# Nanobody variants against Campylobacter pseudaminic acid cytidylyltransferase

A lysine on a helix of Campylobacter pseudaminic acid cytidylyltransferase meets two kinds of chemistry at once: the starting nanobody pairs two aspartates with its charge and lays two hydrophobic side chains against it. Around this lysine, the target offers acidic and nonpolar residues in helix and loop. All structures and binding effects described here are computed predictions rather than measurements.

Target sequence: MRSICVIPARGGSKRIPHKNIVDFFGKPLISYAIQTAKKAEIFDEIIVSTDDEDIANISIKYGANVPNLRPKELSDDFTSSDEVEDFVVKEFIKQGQYFDISCQLYATAVLLKPQFLKLGYKALLNDKNLQYSLGVCEFPSTIFRSFELIDDKCKMFYPNHYLTRSQDLPKAYFDAGQFCFRRLNIPREINVFDKCTKAIILPRELVCDIDTMQDLEFAKKLYAISIKDKND

Starting nanobody: QVQLVESGGGVVQPGRSLRLSCAASGFIFKFSDMGWYRQAPGKQRELVASIDFINGKTNYADSVKGRFTISRDNSKNTMYLQMNSLKPEDTAVYYCAKDLSTGGKKPYYWGQGTQVTVSS

Folding the sequences together gives this model.
Amino acid sequence: MRSICVIPARGGSKRIPHKNIVDFFGKPLISYAIQTAKKAEIFDEIIVSTDDEDIANISIKYGANVPNLRPKELSDDFTSSDEVEDFVVKEFIKQGQYFDISCQLYATAVLLKPQFLKLGYKALLNDKNLQYSLGVCEFPSTIFRSFELIDDKCKMFYPNHYLTRSQDLPKAYFDAGQFCFRRLNIPREINVFDKCTKAIILPRELVCDIDTMQDLEFAKKLYAISIKDKND
Amino acid sequence: QVQLVESGGGVVQPGRSLRLSCAASGFIFKFSDMGWYRQAPGKQRELVASIDFINGKTNYADSVKGRFTISRDNSKNTMYLQMNSLKPEDTAVYYCAKDLSTGGKKPYYWGQGTQVTVSS
Repeated sequence: MRSICVIPARGGSKRIPHKNIVDFFGKPLISYAIQTAKKAEIFDEIIVSTDDEDIANISIKYGANVPNLRPKELSDDFTSSDEVEDFVVKEFIKQGQYFDISCQLYATAVLLKPQFLKLGYKALLNDKNLQYSLGVCEFPSTIFRSFELIDDKCKMFYPNHYLTRSQDLPKAYFDAGQFCFRRLNIPREINVFDKCTKAIILPRELVCDIDTMQDLEFAKKLYAISIKDKND
Repeated sequence: QVQLVESGGGVVQPGRSLRLSCAASGFIFKFSDMGWYRQAPGKQRELVASIDFINGKTNYADSVKGRFTISRDNSKNTMYLQMNSLKPEDTAVYYCAKDLSTGGKKPYYWGQGTQVTVSS
């Protein structure tokens, strides 16, 4: 079995300038995802896909491979991570290199531990019927008693559940924004949130999707706590 | 826009000292390898000193070992070259450079240079 890790990391970022290489406890942000992927010891290639020279140089210094800068037509705001993954895999195929499993790993996955990548990989090894394994997190409360605000007034999404006890409602999960493993060389299932996917449940304290400065500050607090407890 | 601005050059007598500075902007200085190159008249630019951003390891050309010291101050986005025991053969234009480890080619980003002249 040959596996490839693809870390999409474009240089353009509006809310946090140079997000993927911003300082995080003395190291560039993307270095944490690269090092976690290396420590998992499950990948034959770890690729950072970027259009930015600084991201590429830093990624190489931390042990990722950056064969070529990503073309500008695949580096805009509308290019999906799936399109980036497909581009990277196709470039290897042109060179006669084939993979059985891929992993999309977020450049911002600063809290992720290697064992969860190992669990995601093993899920696909252990069940040939699965196409994906996905890092997920449980919602802290039921989504079936949730509501929106209209002029600061509540409107339930599911009014018929107003009197339903939370223990009588199913638990709900969300994509943790950390990683997704995919079985290659079969047609891509469009809906990842379905029976073709095994969920890898992540502890809530190891999940932070970094998009705003507030997210970054929160991730720093969680990271500071985690380094006190680090026994790896 | 990457900007590298050298200063501190001048004319000095043999055996004296100079300190060069490179003020950097337009990139994340603390996550970049930095270095000094020099070019004497009629010669190619040569690496003088470099400093790695991860571990701070320095490297020097044999001709300057023990006399020159590269350092950096990440809080000021500034790199330095302390040049002691200067010799006439150190006469050159000194250039600040960014990202010395990219692909084995000379760095793409250079400063304008500062002249150092060592003569009696």

Residues are numbered sequentially along each chain, not by an antibody scheme. The binder's three binding loops are CDR1, CDR2 and CDR3. Each variant is made from, and compared with, the best design so far, called the parent.

## Variant 1: K to Y at position 98, S to P at position 101

Q: Do these two CDR3 mutations reduce binding to the target?

A: Yes, they reduce predicted binding sharply. In the parent, binder K98 forms a salt bridge with target D54, while S101 has no stable contact. The variant cannot be placed on the target with confidence. Losing the charge pair or constraining the loop with proline could be responsible. The parent stays.

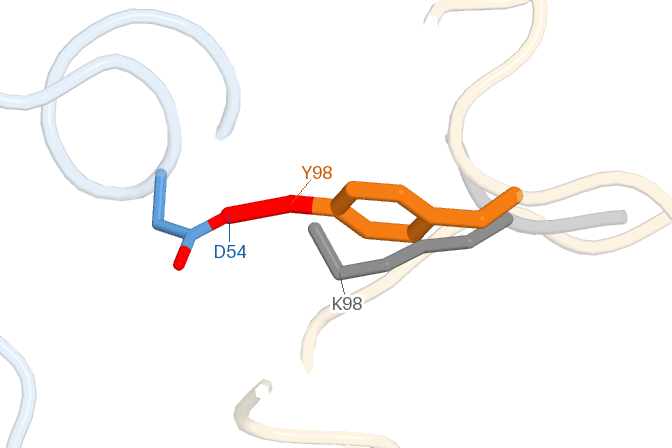
K to Y at position 98 beside target D54, with the old side chain gray, the new one orange and the target blue. Each close-up shows one of several predicted models, with close polar atoms joined by dashes; the text goes by what most predictions agree on, which may be fewer bonds.

## Variant 2: P to K at position 107

Q: Does the nanobody bind better with lysine at this CDR3 position?

A: Yes, it is predicted to bind better. The proline makes no lasting contact, whereas K107 forms a salt bridge with target E53, a plausible source of the gain. Elsewhere, binder L100 settles against target N57, and binder K30 stops packing against target D23. Binder D99 loses its hydrogen bond to target N57 but also escapes the like charge of target D54. This variant becomes the parent.

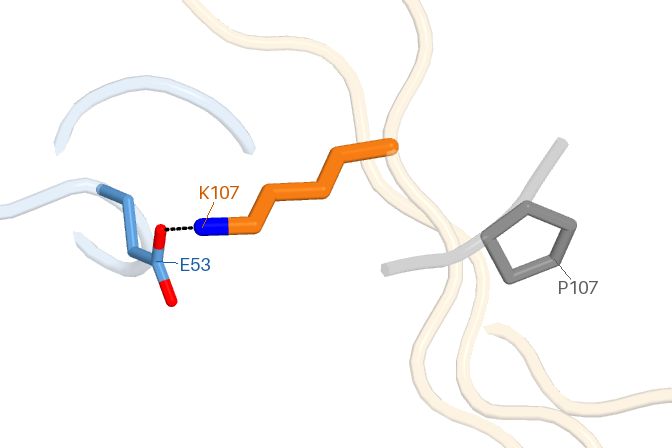
P to K at position 107, with target E53.

## Variant 3: T to L at position 102

Q: Would this CDR3 mutation count as affinity-maturing?

A: Yes, modelled affinity improves. In the current parent, T102 has no consistent hold on the target. Leucine lies against target E53, A56 and N57, suggesting that a longer nonpolar side chain covers helix surface that threonine leaves open. L102 is carried forward.

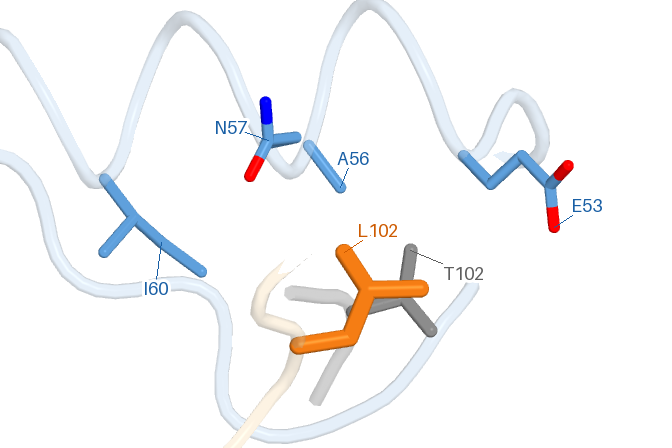
T to L at position 102, with target E53, A56, N57 and I60.

## Variant 4: I to P at position 28, S to Q at position 101

Q: Does this pair raise, lower or preserve binding?

A: It raises predicted binding. In CDR1, proline keeps isoleucine's contact with target I21 and adds one with target D54. In CDR3, position 101 makes a backbone hydrogen bond to target N57 both before and after. The added packing may help, but neither mutation is tested alone, so neither can take the credit. Both enter the parent.

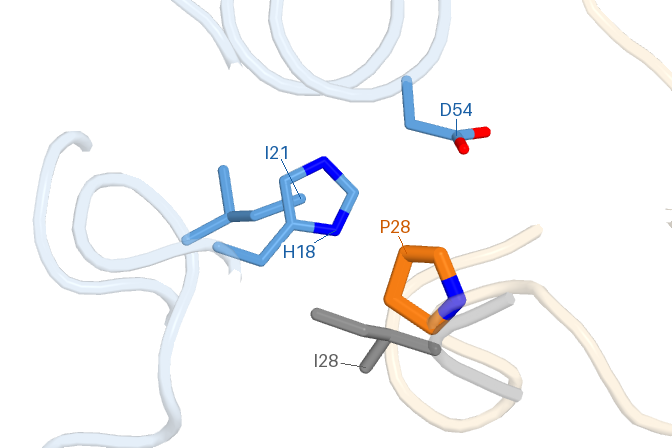
I to P at position 28, with target H18, I21 and D54.

## Variant 5: F to I at position 31

Q: What happens to binding with isoleucine at this CDR1 position?

A: Predicted binding gets much weaker. Binder F31 nestles among target loop residues D23, G26, K27 and P28 and touches helical I58. With isoleucine, no reliable binding arrangement emerges. A smaller, branched side chain probably cannot span the surface that the flat ring covers. The parent keeps F31.

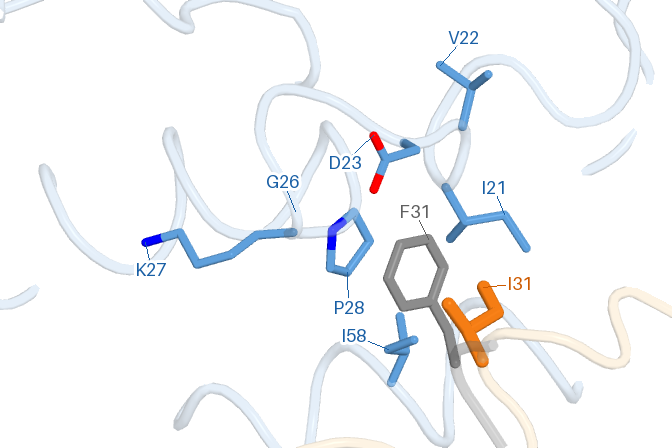
F to I at position 31, with target residues including D23, G26, K27, P28 and I58.

## Variant 6: K to V at position 98

Q: Does valine at this CDR3 position reduce binding?

A: Yes, computed binding falls steeply. The salt bridge to target D54 disappears, valine finds no steady partner, and binder F53 loses contact with target I58. Both variants that remove K98 fare badly, which suggests that its positive charge and reach matter. K98 stays.

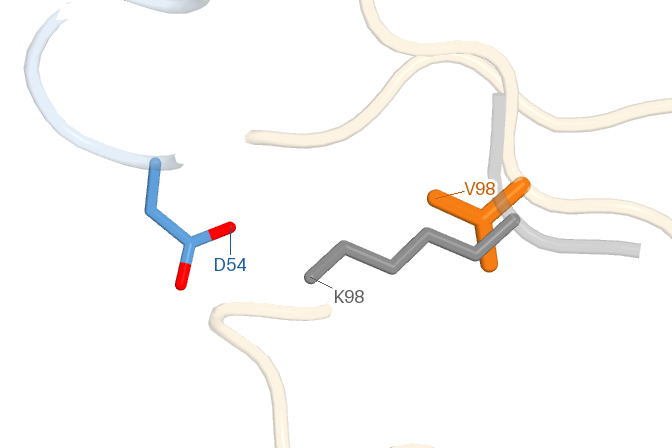
K to V at position 98, with target D54.

## Variant 7: D to W at position 33

Q: Does the nanobody bind better with tryptophan here in CDR1?

A: No, it is predicted to bind far worse. Binder D33 forms a salt bridge with target K61, the helix lysine. Tryptophan removes the charge and adds considerable bulk. Either could hurt, but the variant's placement is too uncertain to show new contacts. The mutation is dropped.

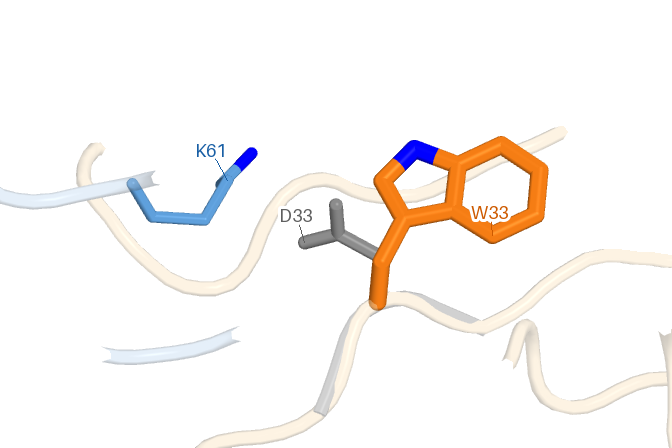
D to W at position 33 near target K61, with the variant laid onto the parent's pose.

## Variant 8: L to F at position 102

Q: Would phenylalanine at this CDR3 position mature affinity?

A: No, predicted affinity stays about flat. In this parent, leucine rests against target E53, while phenylalanine also reaches target A56 and L69. The wider contact brings no clear benefit, so leucine may already supply the useful nonpolar cover. The parent keeps L102.

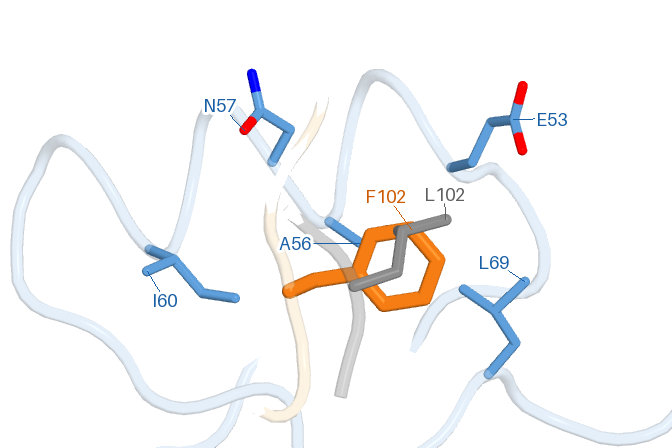
L to F at position 102, with target E53, A56, N57, I60 and L69.

## Variant 9: F to E at position 53

Q: Does this CDR2 mutation raise, lower or preserve binding?

A: It lowers predicted binding greatly. Binder F53 lies across target I58, K61 and Y62, whereas glutamate only grazes K61. Despite the lysine's charge, this patch seems to favor a hydrophobic partner. Binder K30 regains its packing against target D23, without rescuing the variant. F53 stays.

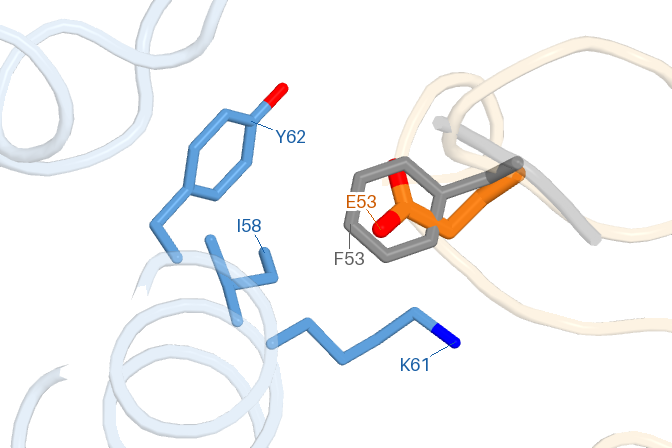
F to E at position 53, with target I58, K61 and Y62.

## Variant 10: D to I at position 99

Q: What happens to binding with isoleucine here in CDR3?

A: Predicted binding improves. Both side chains merely brush target N57, so the contacts do not explain the gain. One possibility is that shedding a negative charge suits a loop facing the target's acidic E53 and D54. I99 joins the parent.

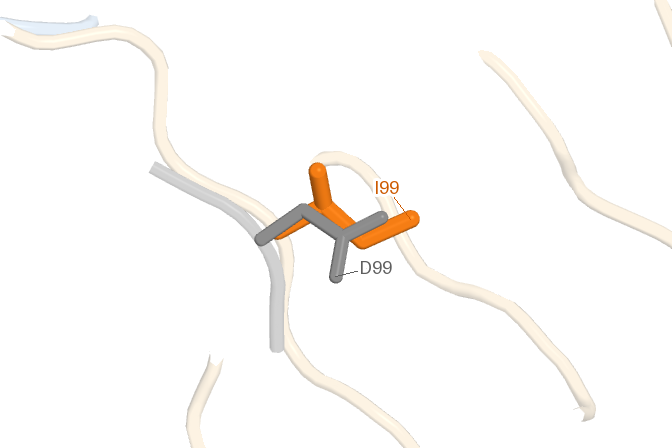
D to I at position 99, with no target residue close enough to draw.

## Variant 11: P to L at position 28

Q: Does leucine at this CDR1 position reduce binding?

A: Yes, modelled binding declines. Binder P28 touches target I21 and D54, while leucine keeps only I21, as the original isoleucine does. Proline's compact ring may fit better or hold the loop in a useful shape. The parent is unchanged.

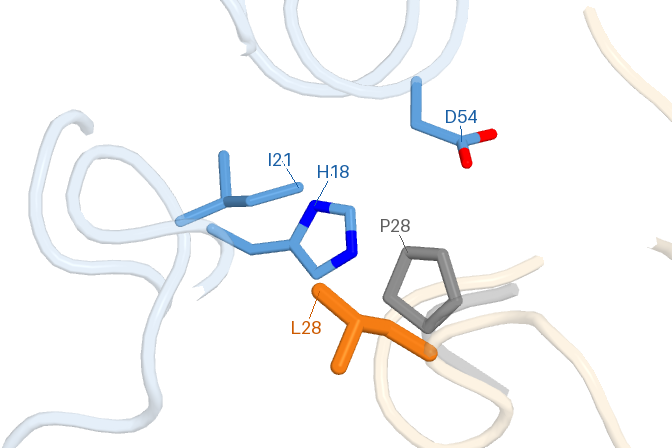
P to L at position 28, with target H18, I21 and D54.

## Variant 12: D to Y at position 52

Q: Does the nanobody bind better with tyrosine here in CDR2?

A: No, it is expected to bind worse. Binder D52 supplies the other salt bridge to target K61, and tyrosine makes no stable contact in its place. The lost charge pair probably outweighs the renewed packing of binder K30 against target D23. D52 stays.

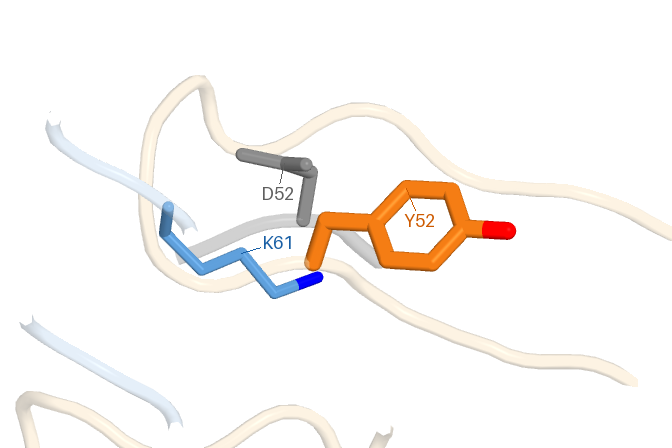
D to Y at position 52, with target K61.

## Variant 13: P to K at position 28

Q: Would lysine at this CDR1 position be affinity-maturing?

A: No, it erodes predicted affinity severely. Like leucine, lysine keeps the contact with target I21 and loses the one with D54, so contacts alone do not explain its larger penalty. Placing a charge against nonpolar I21 may add a cost. The parent keeps proline.

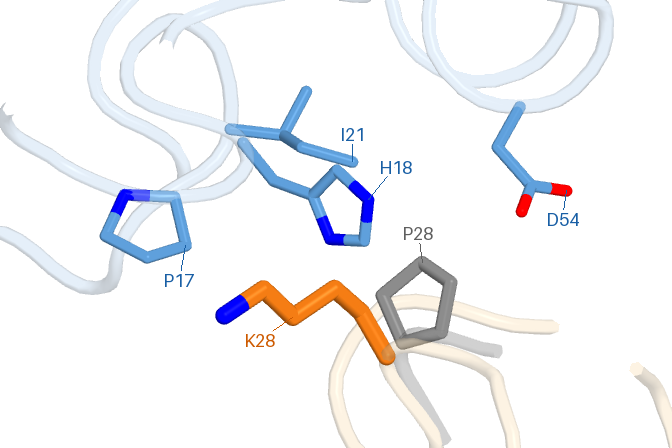
P to K at position 28, with target P17, H18, I21 and D54.

## Variant 14: P to S at position 28, F to E at position 53

Q: Do these CDR1 and CDR2 mutations raise, lower or preserve binding?

A: They lower computed binding greatly. Serine only skims target I21 and D54, where proline packs. Glutamate gives up the ring's contacts with target I58, K61 and Y62, although binder I54 now reaches I58. The glutamate is very damaging alone in variant 9, so serine's share is unknown. Neither mutation is kept.

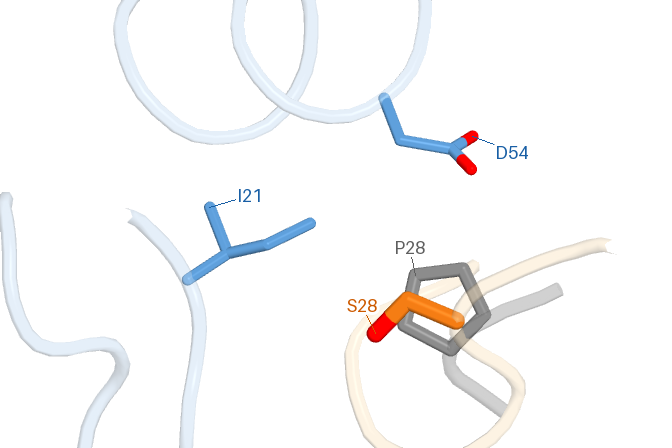
P to S at position 28, with target I21 and D54.

## The final design

Variant 10 is the best overall, with a confidently modelled interface and far better predicted binding than the start. It carries I to P at position 28, D to I at position 99, S to Q at position 101, T to L at position 102 and P to K at position 107.

Final sequence: QVQLVESGGGVVQPGRSLRLSCAASGFPFKFSDMGWYRQAPGKQRELVASIDFINGKTNYADSVKGRFTISRDNSKNTMYLQMNSLKPEDTAVYYCAKILQLGGKKKYYWGQGTQVTVSS

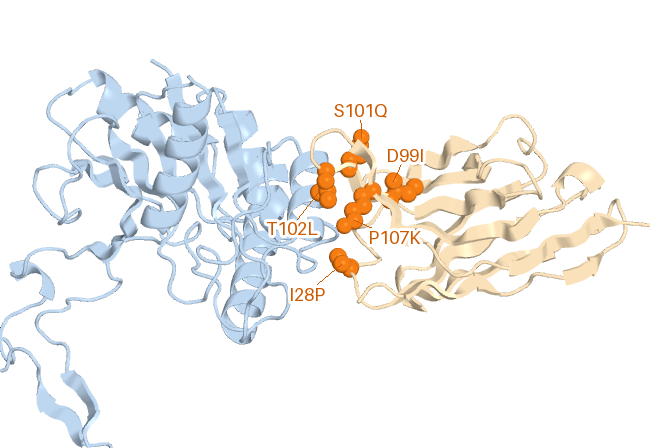
The whole final complex, with the target pale blue, the binder pale orange and side chains that differ from the start as orange spheres.

## What this target wants from a binder

The predictions favor matched charges along the target helix: binder K98 and K107 opposite target D54 and E53, and binder D33 and D52 around target K61. They also favor aromatic rings at binder position 31, against the target loop and I58, and at position 53, across target I58, K61 and Y62.

Among the other binder positions, 102 suits a sizeable hydrophobic residue, with leucine and phenylalanine about equal. Proline is the preferred residue at 28, and isoleucine outranks aspartate at 99 despite scarcely meeting the target.

The predictions argue against trading salt bridges for uncharged side chains, replacing the F31 ring with isoleucine, or putting a charge at binder position 28 or 53, even when an opposite charge lies nearby on the target.